# Nanobody replacements at the surface of a DUF2795 protein

The nanobody covered a surface of helices and a C-terminal loop on a DUF2795 domain-containing protein from a Chloroflexota bacterium. Acidic and basic side chains lay there among leucines and prolines. All structures and binding outcomes described here were predicted from models of the interface, not measured.

Target sequence: MLPRAEPKDWEEILELLEFPASLSEIMKRARDIGGIDHEVHEIIGRLPRDRYDSLEDFLKDIRKTYLADGIAPDKFPV

Starting nanobody: QVQLQESGGGLVQPGGSLRLSCAASGTIDSLRSAGWYRQAPGKERELVASIIGRRLITYAESVEGRFTISRDNVKNTLYLQMNSLKPEDTAMYYCRDVRTNSWGQGTQVTVSS

Structure prediction before any mutation:
């Protein structure tokens, strides 16, 4: 199984977010930027925590979500 | 396409150190998002450390505090400083360019008494 989002789609949003932040703030920021990939929005909306203290923690949960979706680690777009 | 060449592997005693290098040839954006992976015989390839974009760094829990990833954007080179090496770190180590999903040929690290 392969992700549909490309690495640059994730880089775009990850470089613009500021932490700490609530998931609601992150989702609003992603919508306000515009042009963010659909899979990026979908993954973010399914993350398990309501608040992230760091970009590192956010990325780790993104990877866990991809893993749960059946994406092998050597295929992660992040 | 990006071509990647790892170097710096070798045989070292437990507690020793090695520094791996991965030189990228190709585009200006080579190794923008990049990582080190490793694969021991009979095991799946696993992520060791990554840099995503300018400065988002992550480590596998098994190497955190012992390994340090870094990147020289002028030389288009990715590094992995490996300290306090353990026998379980024995593996073939691969460099990956995330954007192109390009892989190097690997460099062997063997930690043995």
């Amino acid at each position: 199984m392969l992700p549909r989002a490309e690495p640059k789609d994730w880089e775009e949003i990850l470089e613009l977010l500021e932490f700490p932040a609530s998931l609601s703030e992150i989702m609003k920021r992603a919508r306000d930027i515009g042009g963010i990939d659909h899979e990026v929005h979908e993954i973010i909306g399914r993350l398990p925590r309501d608040r992230y203290d760091s970009l590192e923690d956010f990325l780790k949960d993104i990877r866990k979500t991809y893993l749960a979706d059946g994406i092998a680690p050597d295929k992660f777009p992040v | 396409q990006v071509q990647l060449q790892e170097s710096g592997g070798g045989l070292v005693q437990p507690g020793g150190s090695l520094r791996l290098s991965c030189a990228a040839s190709g585009t200006i954006d080579s190794l923008r998002s990049a990582g080190w992976y490793r694969q021991a015989p009979g095991k799946e390839r696993e992520l060791v450390a990554s840099i995503i974009g300018r400065r988002l760094i992550t480590y596998a829990e098994s190497v955190e505090g012992r390994f340090t990833i870094s990147r020289d954007n002028v030389k288009n080179t990715l590094y992995l400083q490996m300290n306090s090496l353990k026998p379980e770190d024995t593996a073939m180590y691969y460099c990956r360019d995330v954007r192109t999903n390009s892989w190097g040929q690997g460099t062997q690290v063997t930690v043995s008494s």

Residues were numbered sequentially along each chain, without an antibody numbering scheme. Each round made replacements in the parent sequence, meaning the best binder so far, and was compared with it.

## The CDR loops around the target's N-terminal helix

Round 1 tested V to F at position 98, in CDR3, where valine rested against target P7 and P77. Predicted affinity decreased, and valine stayed. The variant could not be placed reliably on the target, but the ring may have been too bulky for the space by the prolines.

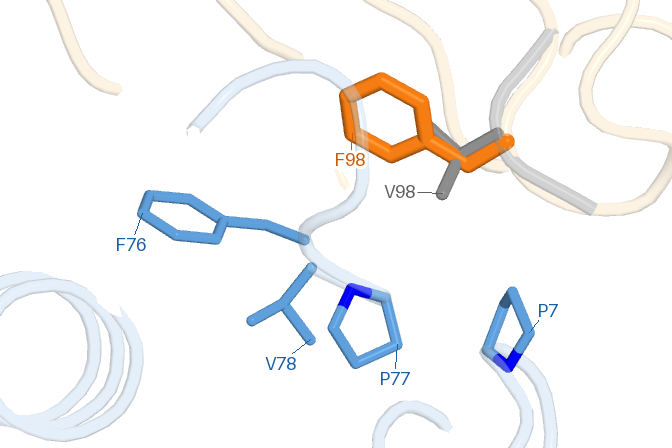
V to F at position 98, overlaid on the parent pose, with the old side chain gray, the new one orange and target P7, F76, P77 and V78 blue. Here and below, any dashes link polar atoms that lie close in one sampled model; only those that persist from model to model count as bonds in the text.

Round 2 combined S to T at position 33, in CDR1, with G to A at position 53, in CDR2. The serine hydrogen-bonded to target E11, and the glycine grazed target E15. Predicted affinity increased greatly, and the variant became the parent sequence.

Binder T33 kept the hydrogen bond, while A53 lay against both glutamates. Binder R32 gained a salt bridge to target E11, and binder R55 a hydrogen bond to the target E15 backbone. Binder I52 traded target V78 for L14, and binder S50 and T58 lost their interactions with target R63 and L59, respectively. The added methyl groups probably settled the loops against the helix, although neither was tested alone.

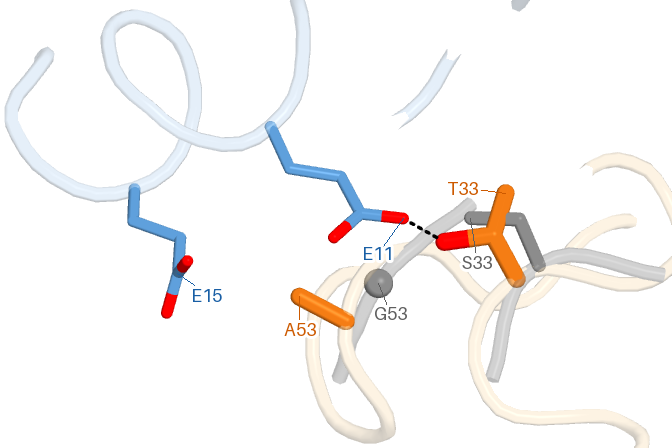
S to T at position 33 and G to A at position 53, with target E11 and E15.

Round 3 paired T to K at position 58, in CDR2, with R to Y at position 99, in CDR3. The threonine touched target L55 and E56, while the arginine touched target P7 and formed a salt bridge with E11. The pair was expected to hurt severely and was dropped. No dependable pose emerged; losing the salt bridge or crowding position 58 could have been responsible.

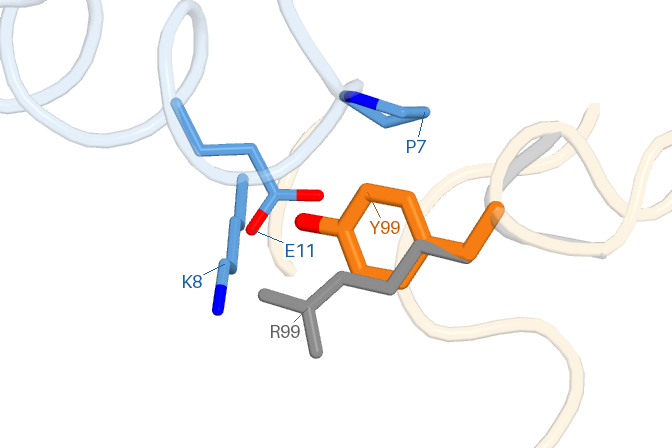
R to Y at position 99, overlaid on the parent pose, with target P7, K8 and E11.

Round 4 introduced R to Y at position 32, in CDR1, and A to K at position 53. The arginine formed salt bridges with target E11 and E15, which the alanine also touched. The variant was predicted to be deleterious and was set aside. Binder Y32 lay against target E11, and binder K53 touched both glutamates, pairing with E15. However, binder I52, R55 and R99 lost contacts with target L14, E15 and P7, respectively. The new salt bridge apparently did not repay these losses.

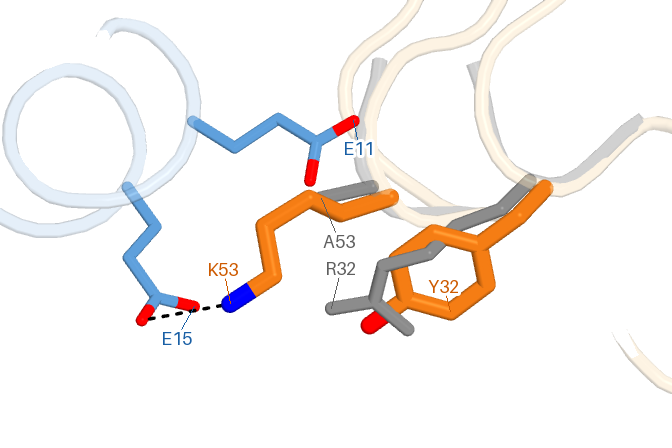
R to Y at position 32 and A to K at position 53, with target E11 and E15.

## CDR2 and its neighbors across the helices

Round 5 tested T to A at position 58 and T to S at position 100. The first threonine contacted target L55 and E56, whereas the second, in CDR3, had no consistent partner. The pair was expected to help, and both replacements entered the parent sequence. Binder A58 retained only target E56, and binder S100 remained unengaged, so the contacts did not explain the gain.

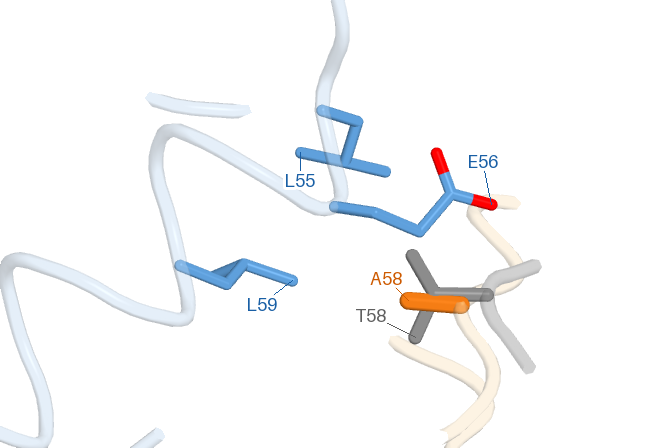
T to A at position 58, with target L55, E56 and L59.

Round 6 made I to Y at position 52, where the CDR2 isoleucine nestled against target L14 and L59. Predicted affinity decreased sharply, so isoleucine was retained. Tyrosine touched target L59 and V78 and hydrogen-bonded to R63, but left L14, while binder A53 lost target E11. A compact aliphatic side chain seemed to fit the leucines better.

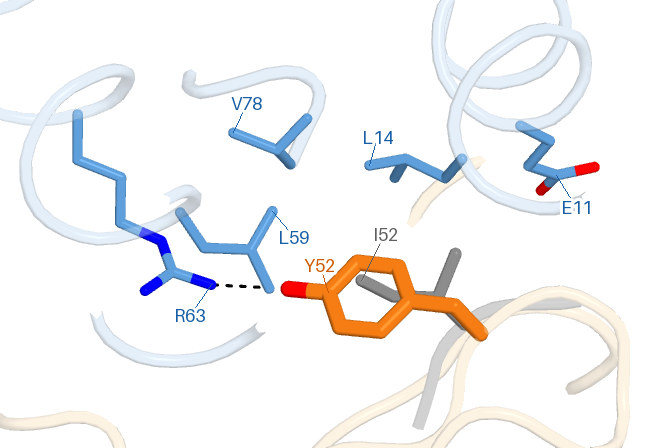
I to Y at position 52, with target L14, L59, R63 and V78.

Round 7 combined T to D at position 33 with I to Y at position 57. The threonine hydrogen-bonded to target E11, and the CDR2 isoleucine only brushed target L55 and E56. Predicted to be strongly deleterious, the pair was discarded. Its pose was uncertain, though repulsion between aspartate and target E11 was a plausible cause.

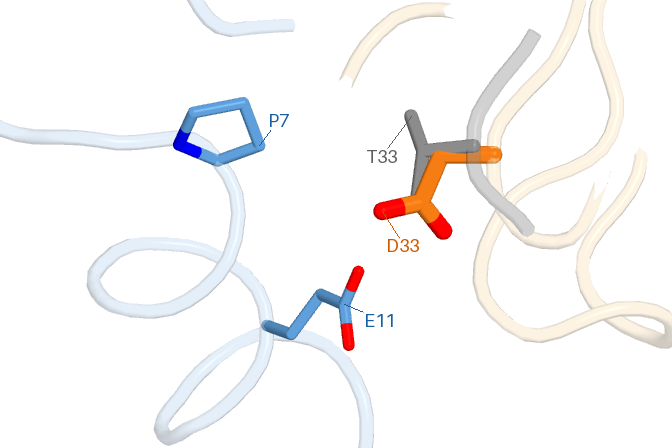
T to D at position 33, with target P7 and E11.

Round 8 tried T to H at position 33 and I to T at position 52, replacing a hydrogen-bond partner of target E11 and a nonpolar partner of target L14 and L59. A large decrease in predicted affinity left the parent sequence unchanged. The model gave no trustworthy placement. Histidine may have been too large, or threonine too small and polar for the leucines.

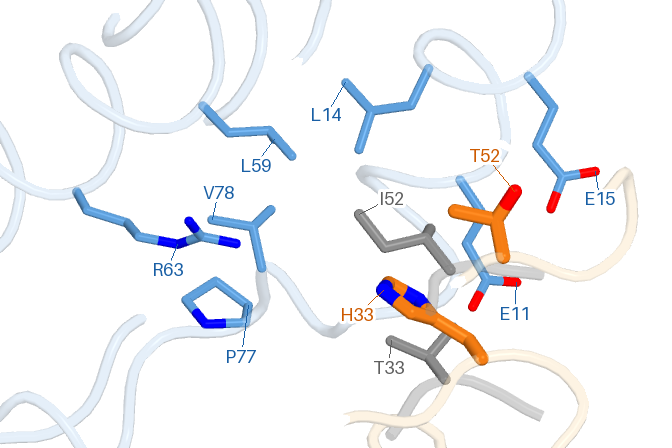
T to H at position 33 and I to T at position 52, with target E11, L14 and L59.

Round 9 paired L to N at position 56, in CDR2, with R to H at position 96, in CDR3. The leucine covered target L14 and E15, and the arginine hydrogen-bonded to the target backbone at D74 and F76. The pair was expected to hurt greatly and was not kept. No reliable complex was obtained. Asparagine probably offered too little nonpolar surface, and histidine may have lacked the reach of arginine.

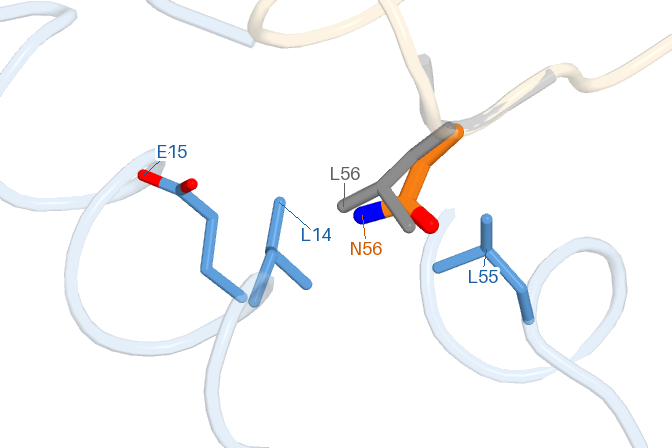
L to N at position 56, overlaid on the parent pose, with target L14, E15 and L55.

## The target's prolines and the helix bearing R63

Round 10 introduced R to K at position 32 and V to I at position 98. In this parent sequence, the arginine paired with target E11, and the valine touched target P7 and P77. The combination was predicted to be roughly neutral and was not adopted. Isoleucine preserved the proline contacts, while lysine scarcely reached the glutamate. That salt bridge may have been dispensable, unless the two replacements offset each other.

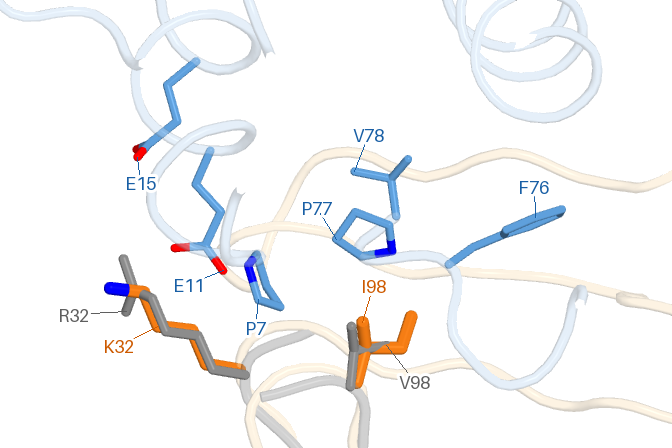
R to K at position 32 and V to I at position 98, with target P7, E11 and P77.

Round 11 tested A to F at position 58, where alanine sat against target E56. The replacement was predicted to be deleterious, and alanine stayed. The ring additionally reached target L59 and K60, and binder E61 also met K60, but binder N101 lost its hydrogen bond to the target D74 backbone. Bulk here may have shifted the binder at the expense of CDR3.

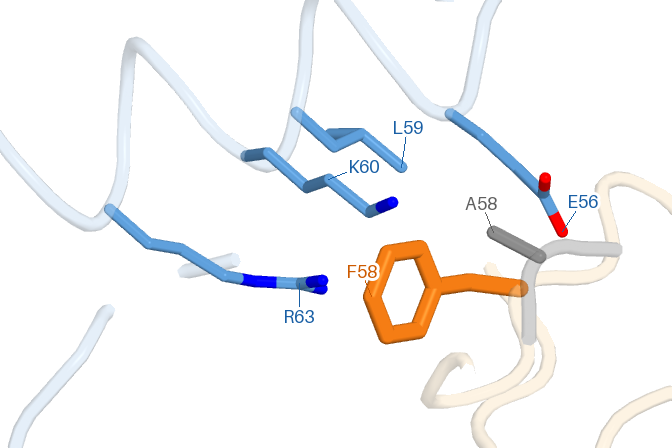
A to F at position 58, with target E56, L59 and K60.

Round 12 made V to R at position 98, again beside target P7 and P77. Predicted affinity decreased steeply, and the variant was dropped. Its position on the target was unresolved, but a long, charged side chain probably suited this small nonpolar site poorly.

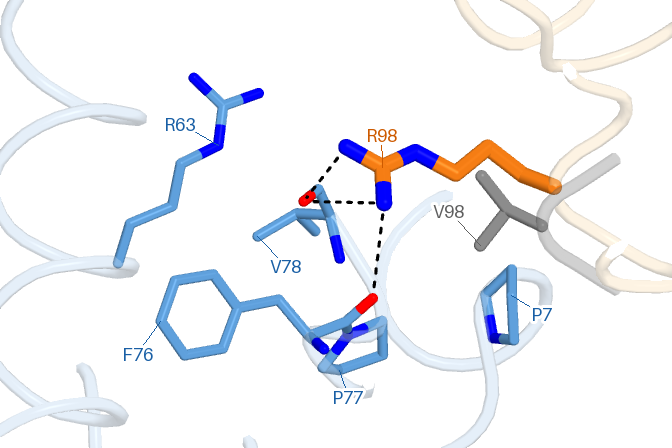
V to R at position 98, with target P7, R63 and P77.

Round 13 tried V to W at position 98, facing the same prolines. This was expected to hurt substantially, so valine remained. Tryptophan touched target P7, P77 and V78 and hydrogen-bonded to the F76 backbone. These added contacts did not explain the loss, although the result with phenylalanine also suggested a size limit.

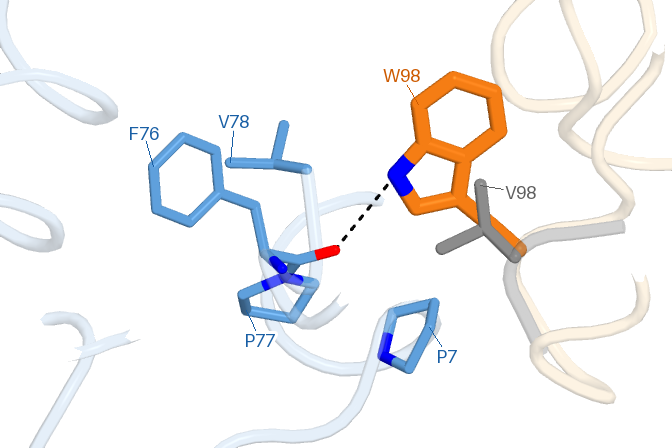
V to W at position 98, with target P7, F76, P77 and V78.

Round 14 tested S to Q at position 50, where the CDR2 serine made only marginal contact with target R63. The replacement was predicted to be highly beneficial and joined the parent sequence. Glutamine hydrogen-bonded to that arginine, probably because its longer side chain spanned a gap that serine could not reliably close.

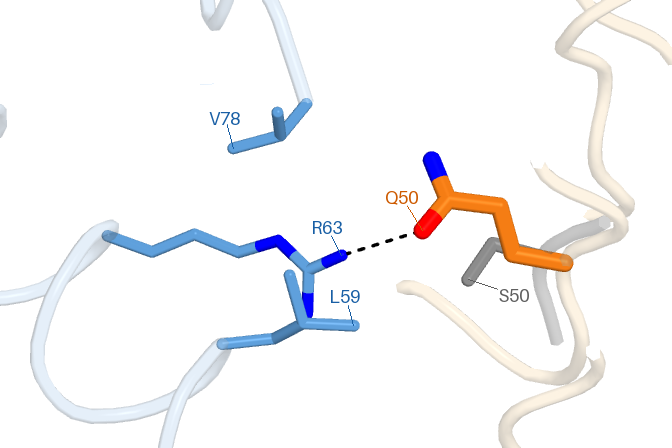
S to Q at position 50, with target L59, R63 and V78.

## Polar and nonpolar contacts of CDR2 and CDR3

Round 15 combined I to T at position 57 with R to Y at position 99. The isoleucine skimmed target L55 and E56, while the arginine lay along target P7 and K8 and formed a salt bridge with E11. Predicted affinity decreased greatly, and neither replacement was kept. Threonine grazed target L55, tyrosine kept the arginine's neighbors, and binder I52 gained contact with target E11. However, tyrosine made a hydrogen bond in place of the salt bridge, so the lost charge was a likely contributor, as in round 3.

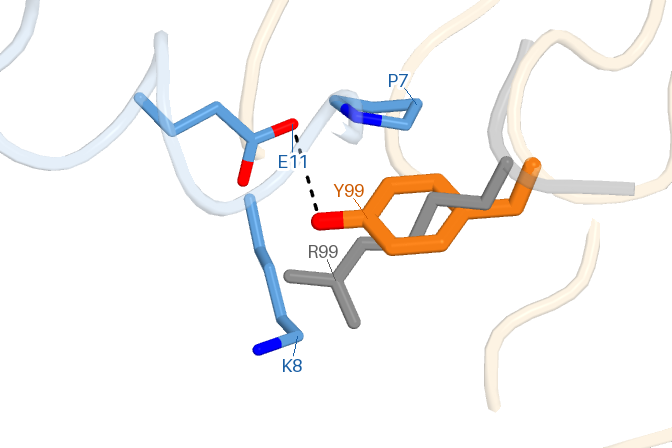
R to Y at position 99, with target P7, K8 and E11.

Round 16 paired R to S at position 96 with V to I at position 98. The arginine bonded to the target backbone at D74 and F76, and the valine met target P7 and P77. The pair was predicted to be strongly deleterious and was discarded. Serine made no lasting contact, and isoleucine kept only target P7. Because isoleucine had been tolerated in round 10, the missing arginine was the likelier cause.

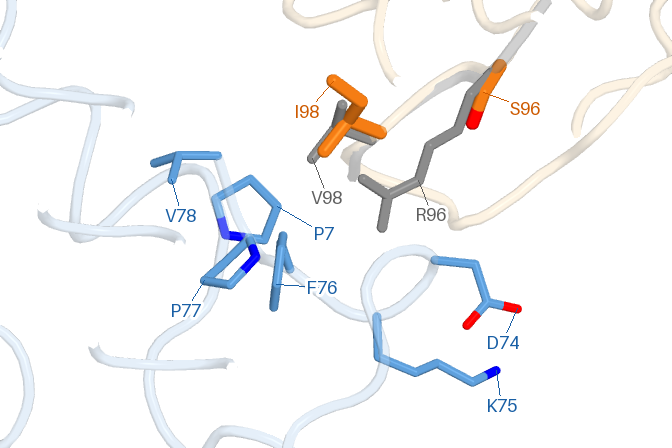
R to S at position 96 and V to I at position 98, with target P7, D74, F76 and P77.

Round 17 introduced Q to D at position 50 and L to F at position 56. The glutamine hydrogen-bonded to target R63, and the leucine rested on target L14 and E15. The variant was expected to hurt severely, and the parent sequence stood. No pose could be assigned with confidence. Aspartate may have been too short despite its complementary charge, or phenylalanine too bulky.

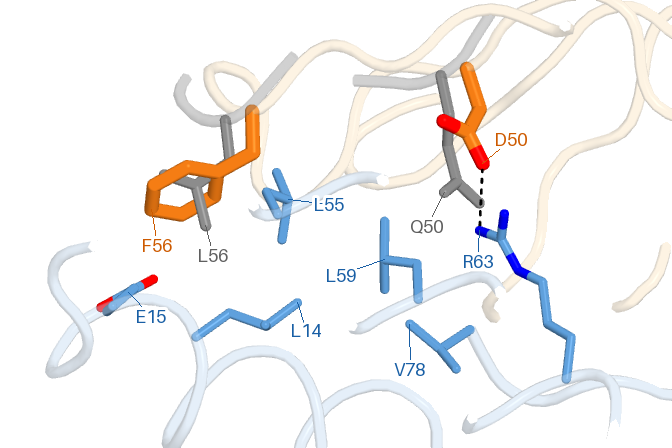
Q to D at position 50 and L to F at position 56, with target L14, E15 and R63.

## The whole interface

The best design came from round 14, with predicted affinity far above that of the starting nanobody. It differed from the start in carrying T33, Q50, A53, A58 and S100.

Final nanobody: QVQLQESGGGLVQPGGSLRLSCAASGTIDSLRTAGWYRQAPGKERELVAQIIARRLIAYAESVEGRFTISRDNVKNTLYLQMNSLKPEDTAMYYCRDVRSNSWGQGTQVTVSS

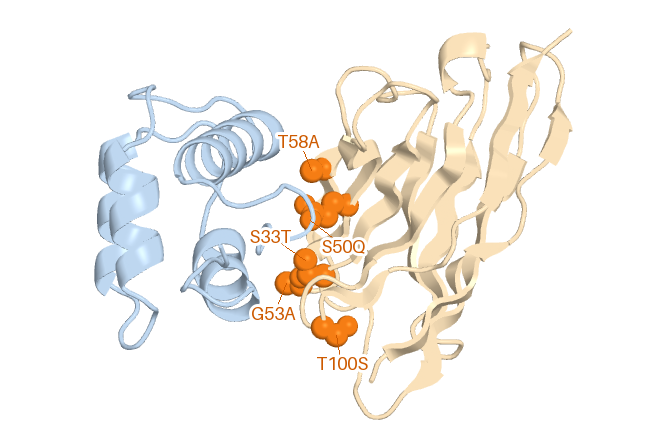
The final complex, with the target pale blue, the binder pale orange and the side chains that differ from the start as orange spheres.

Along the target's N-terminal helix, the predictions favored a small, neutral hydrogen-bond donor at binder position 33, alanine at 53 and arginine at 99, all meeting target E11. They favored aliphatic side chains at binder positions 52 and 56 over the target's leucines, and glutamine at 50 to reach target R63. At the C-terminal loop, they favored binder R96 for backbone hydrogen bonds and a compact branched residue at 98 against target P7 and P77. Several of these preferences rested on paired replacements.

Single replacements argued against aromatic rings at binder positions 52, 58 and 98, and against arginine at 98. Less directly, the predictions disfavored aspartate or histidine at 33 and removal of arginine at 96 or 99. Overall, they favored compact side chains where the surfaces met closely, and long polar ones where a partner lay farther away.